The target was a lipid/polyisoprenoid-binding YceI-like domain-containing protein from Weeksellaceae.

Target sequence: MTKIYFLFLCFITFANAQDYKKDTIELHETILYDKSKFRLKRVGSDTKTKSILIGLTADINFSKDSLPKFTKEFAIPINAPKKEFTFQRINFNFSNSLKLDSILLKVDLTAMNNGKPAQSILEKPFEVVVKKEYQLNDVFSMDLRDLNIKYQDDFFIKVELLTEVEKPIYFSGALLAKCLYKTTDSDVWMKTPLGITPAINADILIKR

Starting nanobody, numbered sequentially along the chain: EVQLVESGGGLVQAGGSLRLSCVASGIGANLFFAAWYRQPPGNERDWVATIDALVILYADSVKGRFTVSRDNAKNTLYLQMNSLEPEDTATYYCWDDERKIWGQGTLVTVSS

All structures and binding changes described here were computed predictions, not experimental observations.

## Round 1: I56S

Binder I56, in CDR2, lay against target Y170 and shared a backbone hydrogen bond with target L53. Substituting serine was expected to reduce affinity sharply, so the starting sequence remained the working design. The variant could not be placed reliably, perhaps because small, polar serine could not cover the aromatic ring.

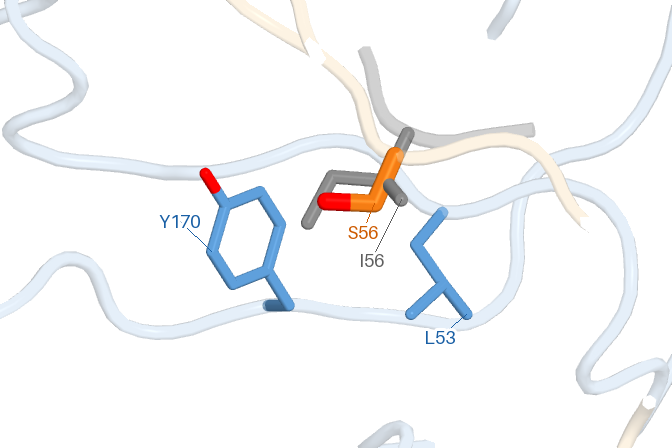
I56S overlaid on the earlier pose near target L53 and Y170, with the old side chain gray, the new one orange and target residues blue. These views use one predicted model apiece and draw its polar contacts as dashes; the text counts only contacts that most of the models share.

## Round 2: F32S, I56Y, L57T

In the binder, F32 of CDR1 touched target N61 and F62, I56 met Y170, and CDR2's L57 met I52. A large reduction in affinity was expected, and the set was dropped. With no dependable pose, the loss could not be assigned to any one substitution.

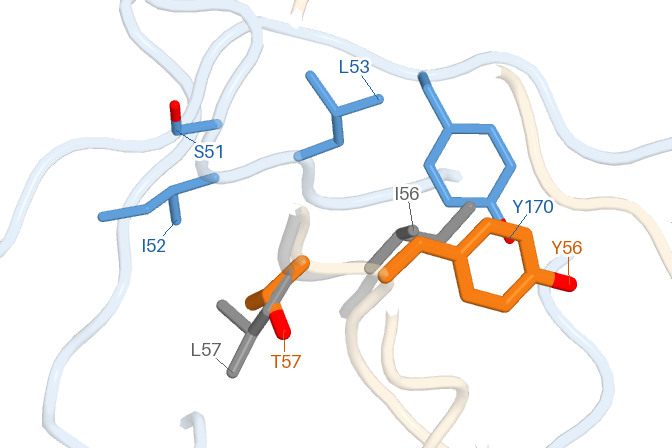
I56Y and L57T overlaid on the earlier pose near target S51, I52, L53 and Y170.

## Round 3: L57N

Binder L57, the neighbor of target I52, now changed alone. Asparagine was expected to reduce affinity greatly and was not kept. Its binding mode was uncertain, but an amide of roughly leucine's size probably made a poor partner for isoleucine's hydrocarbon surface.

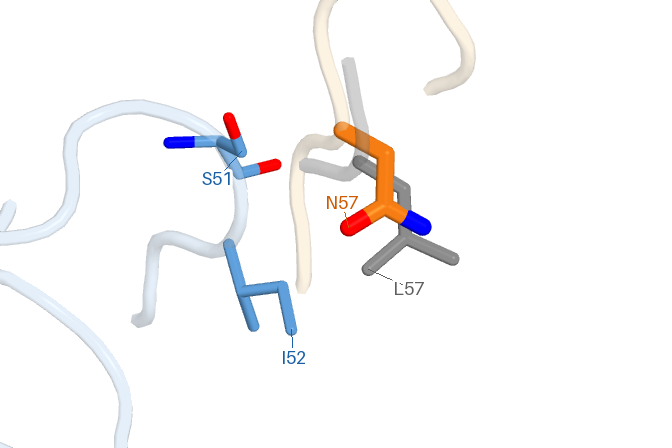
L57N near target S51 and I52.

## Round 4: A29W, F32I, L54W

Binder A29, in CDR1, grazed target K64, and F32 touched N61 and F62. CDR2's L54 sat among target T71, Y181 and P193, its backbone hydrogen-bonded to G55. The combination was set aside, as it was expected to reduce affinity severely. No trustworthy pose emerged; crowding by tryptophan at 54 was one possible cause.

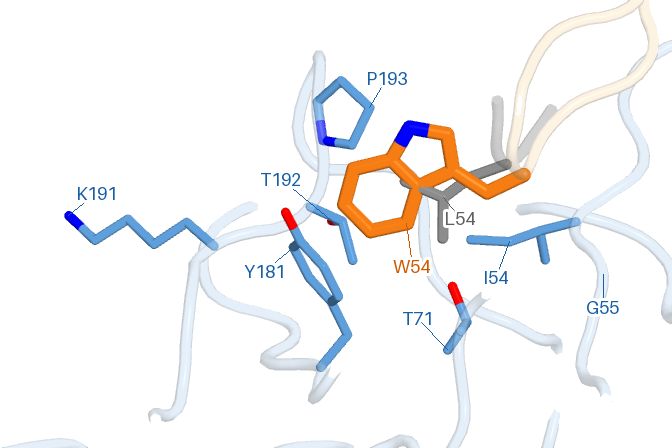
L54W near target I54, G55, T71, Y181 and P193.

## Round 5: F32Y, V55W, I56W

Binder V55, in CDR2, rested on target I54 and I196, while F32 met N61 and F62, and I56 met Y170. Enlarging all three was expected to reduce affinity steeply, leaving the working design unchanged. The complex was poorly defined. Adjacent tryptophans may have been too bulky to let the backbones pair.

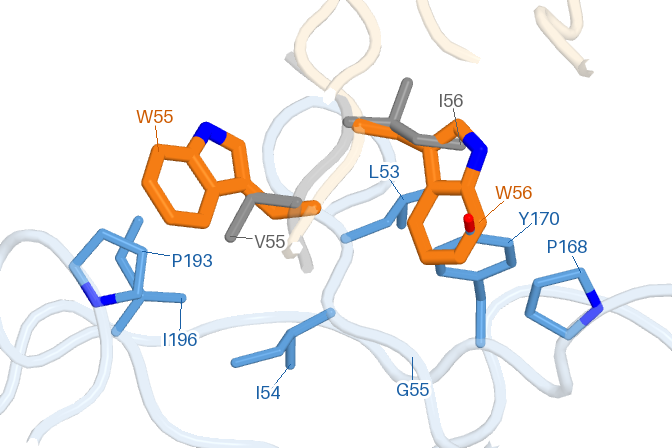
V55W and I56W overlaid on the earlier pose near target L53, I54, Y170 and I196.

## Round 6: F32T, F33T, I56T

Binder F32 and F33 both contacted target F62 from CDR1, and I56 contacted Y170. The three threonines were expected to reduce affinity substantially and were discarded. No reliable placement was found. Threonine is branched like isoleucine but smaller and more polar, which may have mattered at 56.

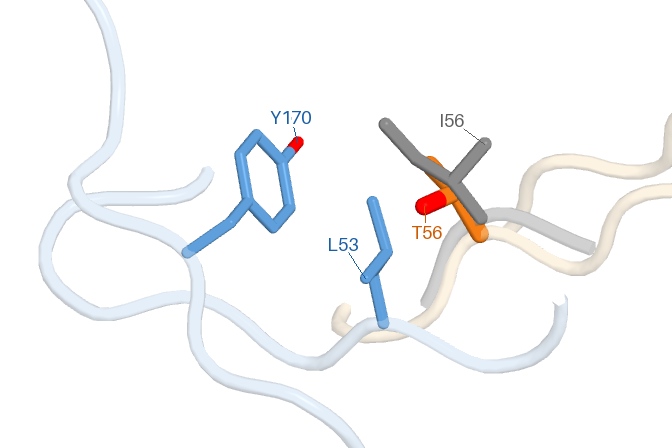
I56T near target L53 and Y170.

## Round 7: F32N, F33V, I56L

The same binder residues changed again: the phenylalanines beside target F62 and the isoleucine against Y170. This set was expected to enhance affinity and became the working design.

Binder L56 kept the backbone bond and the Y170 contact, and its side chain also reached target L53. N32 still touched target F62, whereas V33 had no lasting contact. Elsewhere, binder L54 gained target I54, and framework N72 bonded to the backbone of target N61. Leucine's shape may have fitted better, though no substitution was isolated. The CDR1 phenylalanines were evidently dispensable in this combination.

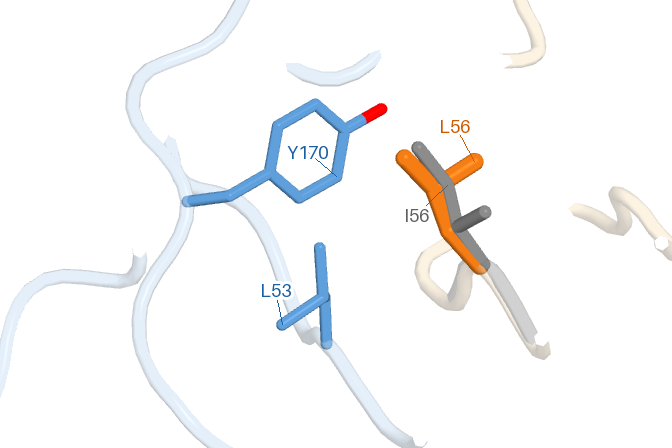
I56L near target L53 and Y170.

## Round 8: L54F

Binder L54 now touched target I54, I60, T71, Y181, T192 and P193. Phenylalanine was expected to reduce affinity, so leucine stayed.

The ring reached target F74 and kept the backbone bond to G55, but the pose shifted. Target I60 lost contact with binder residues 53 and 54, and target F62 with binder N32 and A53. Accommodating the ring apparently cost more than it gained.

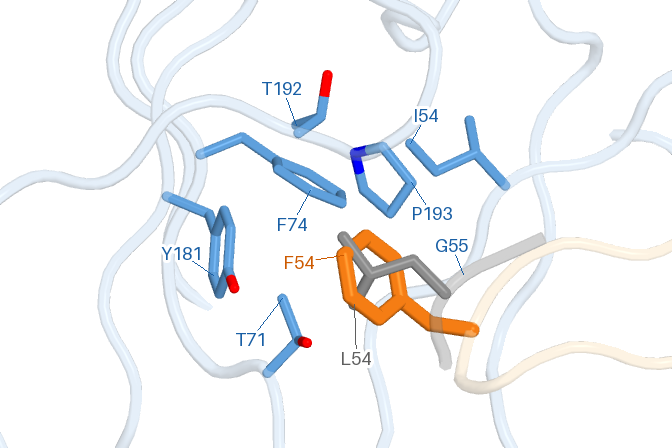
L54F near target I54, G55, T71, F74, Y181 and P193.

## Round 9: L57G

This substitution removed the binder side chain that leaned on target I52. Affinity was expected to be greatly reduced, and L57 was retained. The pose was unresolved; glycine probably left I52 uncovered and loosened the backbone.

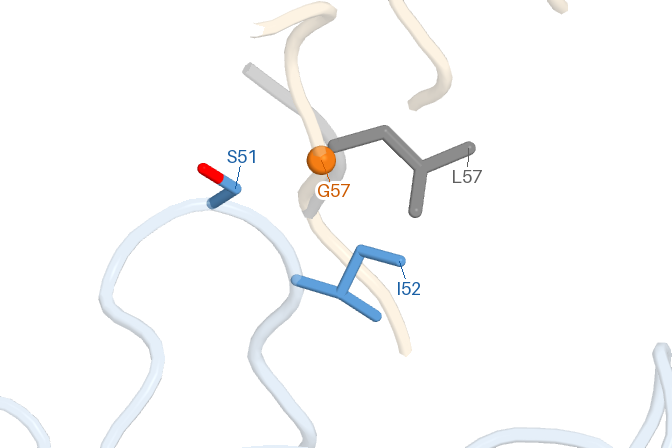
L57G near target S51 and I52.

## Round 10: L54D, L56Q

Binder L54 occupied the site around target I54, Y181 and P193, and L56 lay against target L53 and Y170. The pair was expected to reduce affinity heavily and went no further. No convincing complex formed. Burying a carboxylate or an amide on these largely nonpolar surfaces would likely mean shedding water with little compensation.

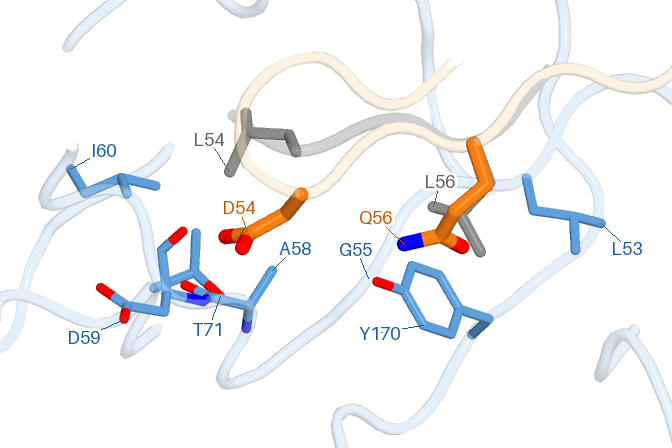
L54D and L56Q overlaid on the earlier pose near target L53, G55, I60, T71 and Y170.

## Round 11: A53L, L54F

Binder A53, in CDR2, touched target I60 and F62, next to L54 in its site by T71, Y181 and P193. Together the substitutions were expected to enhance affinity, and both entered the working design.

Binder L53 met target P193 instead, while F54 reached target F74. Binder D52 also gained P193 and Y58 gained target S51, although the N32 contact with target F62 and the N72 bond to target N61 were lost. Since L54F alone had fared worse, A53L made the difference in this background, perhaps by bracing the loop against P193.

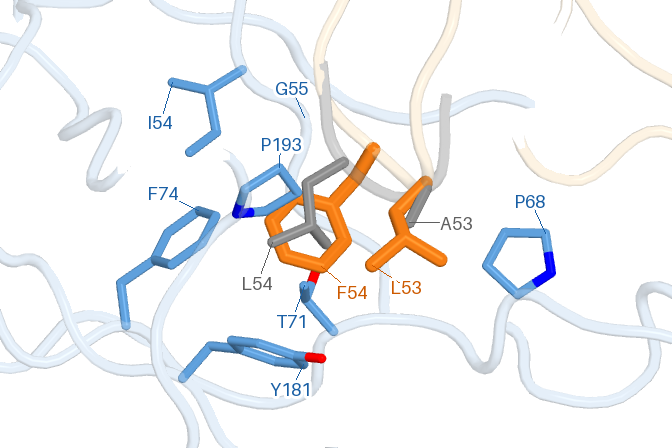
L54F and A53L near target I54, T71, F74, Y181 and P193.

## Round 12: L53W, F54L, V55Y

Binder L53, F54 and V55 all touched target P193; F54 also reached F74 and Y181, and V55 reached I54 and I196. This variant was expected to reduce affinity markedly and was not adopted.

The pose moved. Binder W53 met target K69 instead of P193, D52 also lost P193, and Y55 added target L194. Leucine at 54 kept phenylalanine's contacts, suggesting that its bulky neighbors caused the disruption.

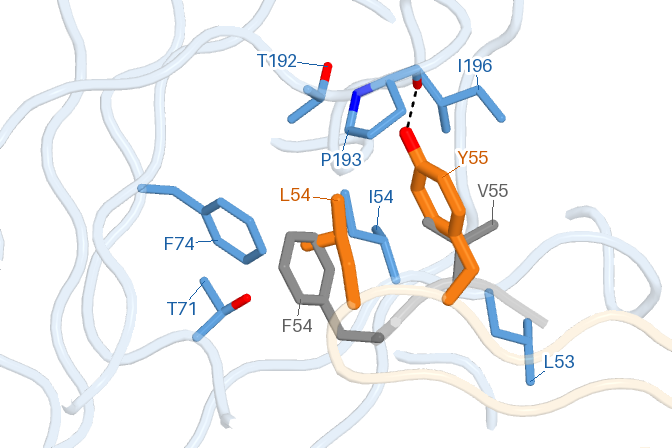
F54L and V55Y near target I54, T71, F74, P193 and I196.

## Round 13: D52Q, L57H

Binder D52, in CDR2, adjoined target P193, and L57 adjoined target I52. The expected result was strongly reduced affinity, so neither substitution was kept. No pose was credible. Histidine fitted the pattern of poor replacements for L57, though glutamine's part remained unknown.

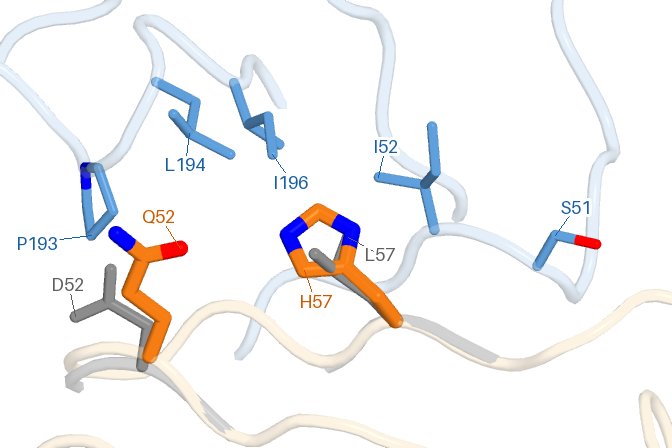
L57H and D52Q overlaid on the earlier pose near target S51, I52, P193 and L194.

## Round 14: D52F, F54Y

Binder D52 bordered target P193, while F54 sat among I54, F74 and Y181. These substitutions were expected to reduce affinity drastically, and the working design stood. The placement was uncertain. A ring at 52 might have crowded the target, or the tyrosine hydroxyl might have been buried without a partner.

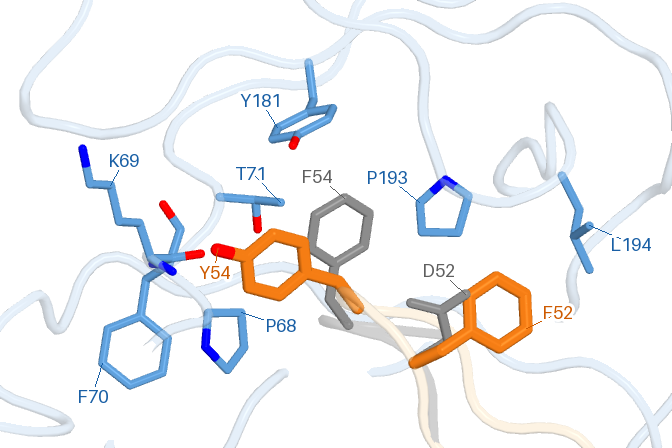
F54Y and D52F overlaid on the earlier pose near target T71, Y181, P193 and L194.

## Round 15: D52V

Binder D52, which held a carboxylate beside target P193, changed alone. Valine was expected to enhance affinity and was carried forward.

It kept the P193 contact, while binder N32 regained target F62, and framework R70 and N72 hydrogen-bonded to the backbone of target D59. A compact nonpolar group probably suited the proline ring better than a charge did.

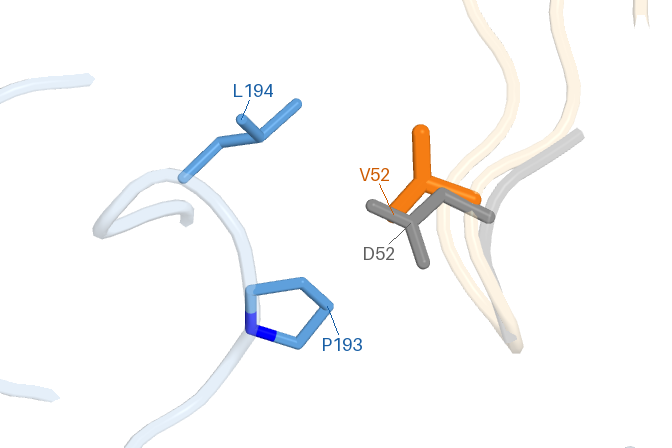
D52V near target P193 and L194.

## Round 16: A34V

Binder A34, in CDR1, had no persistent contact with the target. Valine was expected to leave affinity essentially unchanged, so alanine stayed. It too remained clear of the target, which likely explained the indifference.

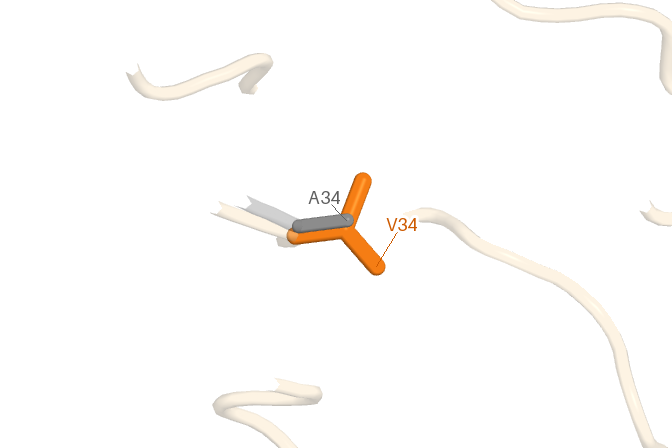
A34V, with no target residue close enough to be drawn.

## Round 17: N30H

Binder N30, also in CDR1, only brushed target F62. Little change in affinity was expected from histidine, and it was not adopted. H30 did touch target F62 and S63 and hydrogen-bond to the F62 backbone, so the contacts alone did not explain the flat result.

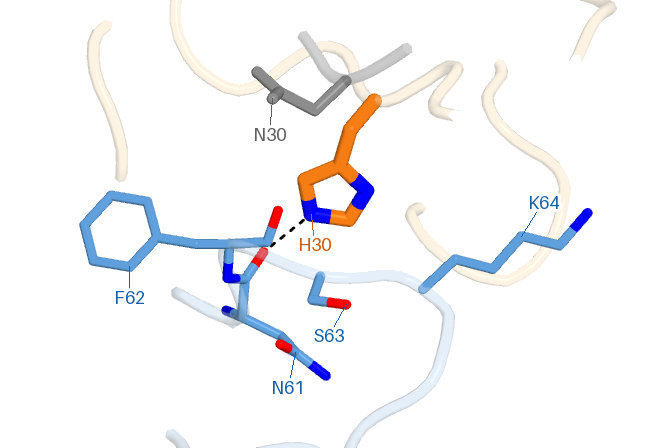
N30H near target N61, F62, S63 and K64.

## Round 18: L57P

Binder L57 still lay against target I52, between L56 and Y58, whose backbones bonded to the target. Proline was expected to reduce affinity sharply and was rejected. No clear pose resulted. Like the other replacements, it gave up leucine's long nonpolar side chain, and its ring may also have distorted the paired backbone.

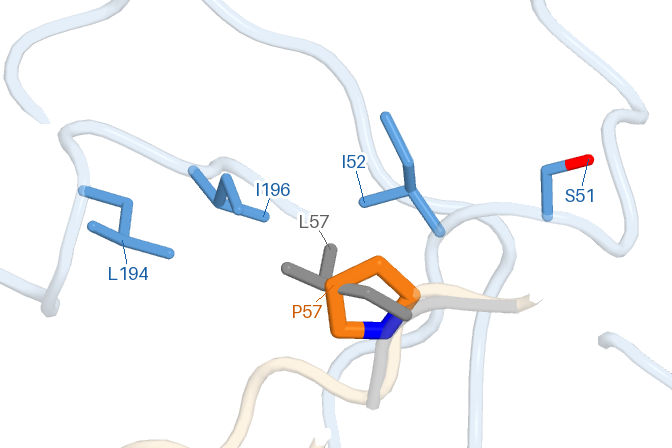
L57P overlaid on the earlier pose near target S51, I52, L194 and I196.

## The best design and the target's preferences

The working design from round 15 was the best overall, carrying F32N, F33V, D52V, A53L, L54F and I56L. It had a confidently modelled interface and was expected to enhance affinity greatly over the start.

Final sequence: EVQLVESGGGLVQAGGSLRLSCVASGIGANLNVAAWYRQPPGNERDWVATIVLFVLLYADSVKGRFTVSRDNAKNTLYLQMNSLEPEDTATYYCWDDERKIWGQGTLVTVSS

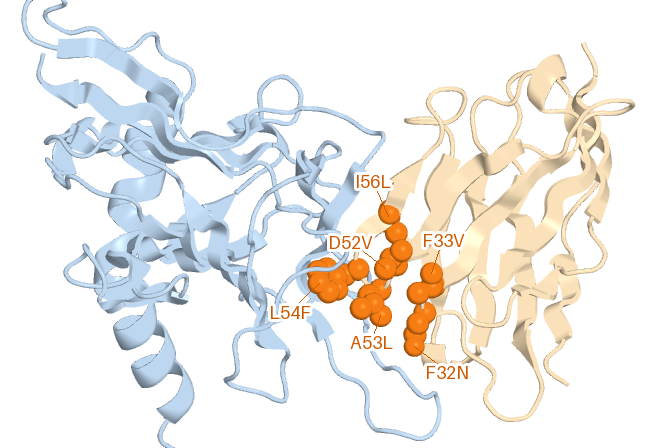
The final complex, with the target pale blue, the binder pale orange and side chains differing from the start as orange spheres.

The predictions favored a CDR2 paired along the target's strand, with the backbones of binder residues 54, 56 and 58 bonded to target G55, L53 and S51. Nonpolar side chains covered the surrounding surface: leucine at 56 against target L53 and Y170, leucine at 57 against I52, and valine at 55 against I54 and I196. Target P193 suited valine at binder 52 and leucine at 53, and phenylalanine at 54, by target F74 and Y181, was favored only alongside that leucine. Framework D60 and K63 near target S51, and R70 and N72 near target D59, supplied further contacts but were never varied.

CDR1 appeared more forgiving, and extra contacts there brought no predicted gain. The predictions argued against replacing L57, against polar residues at 56 and, less certainly because they came in combinations, against charge at 54 and against tryptophan or tyrosine from 53 through 56.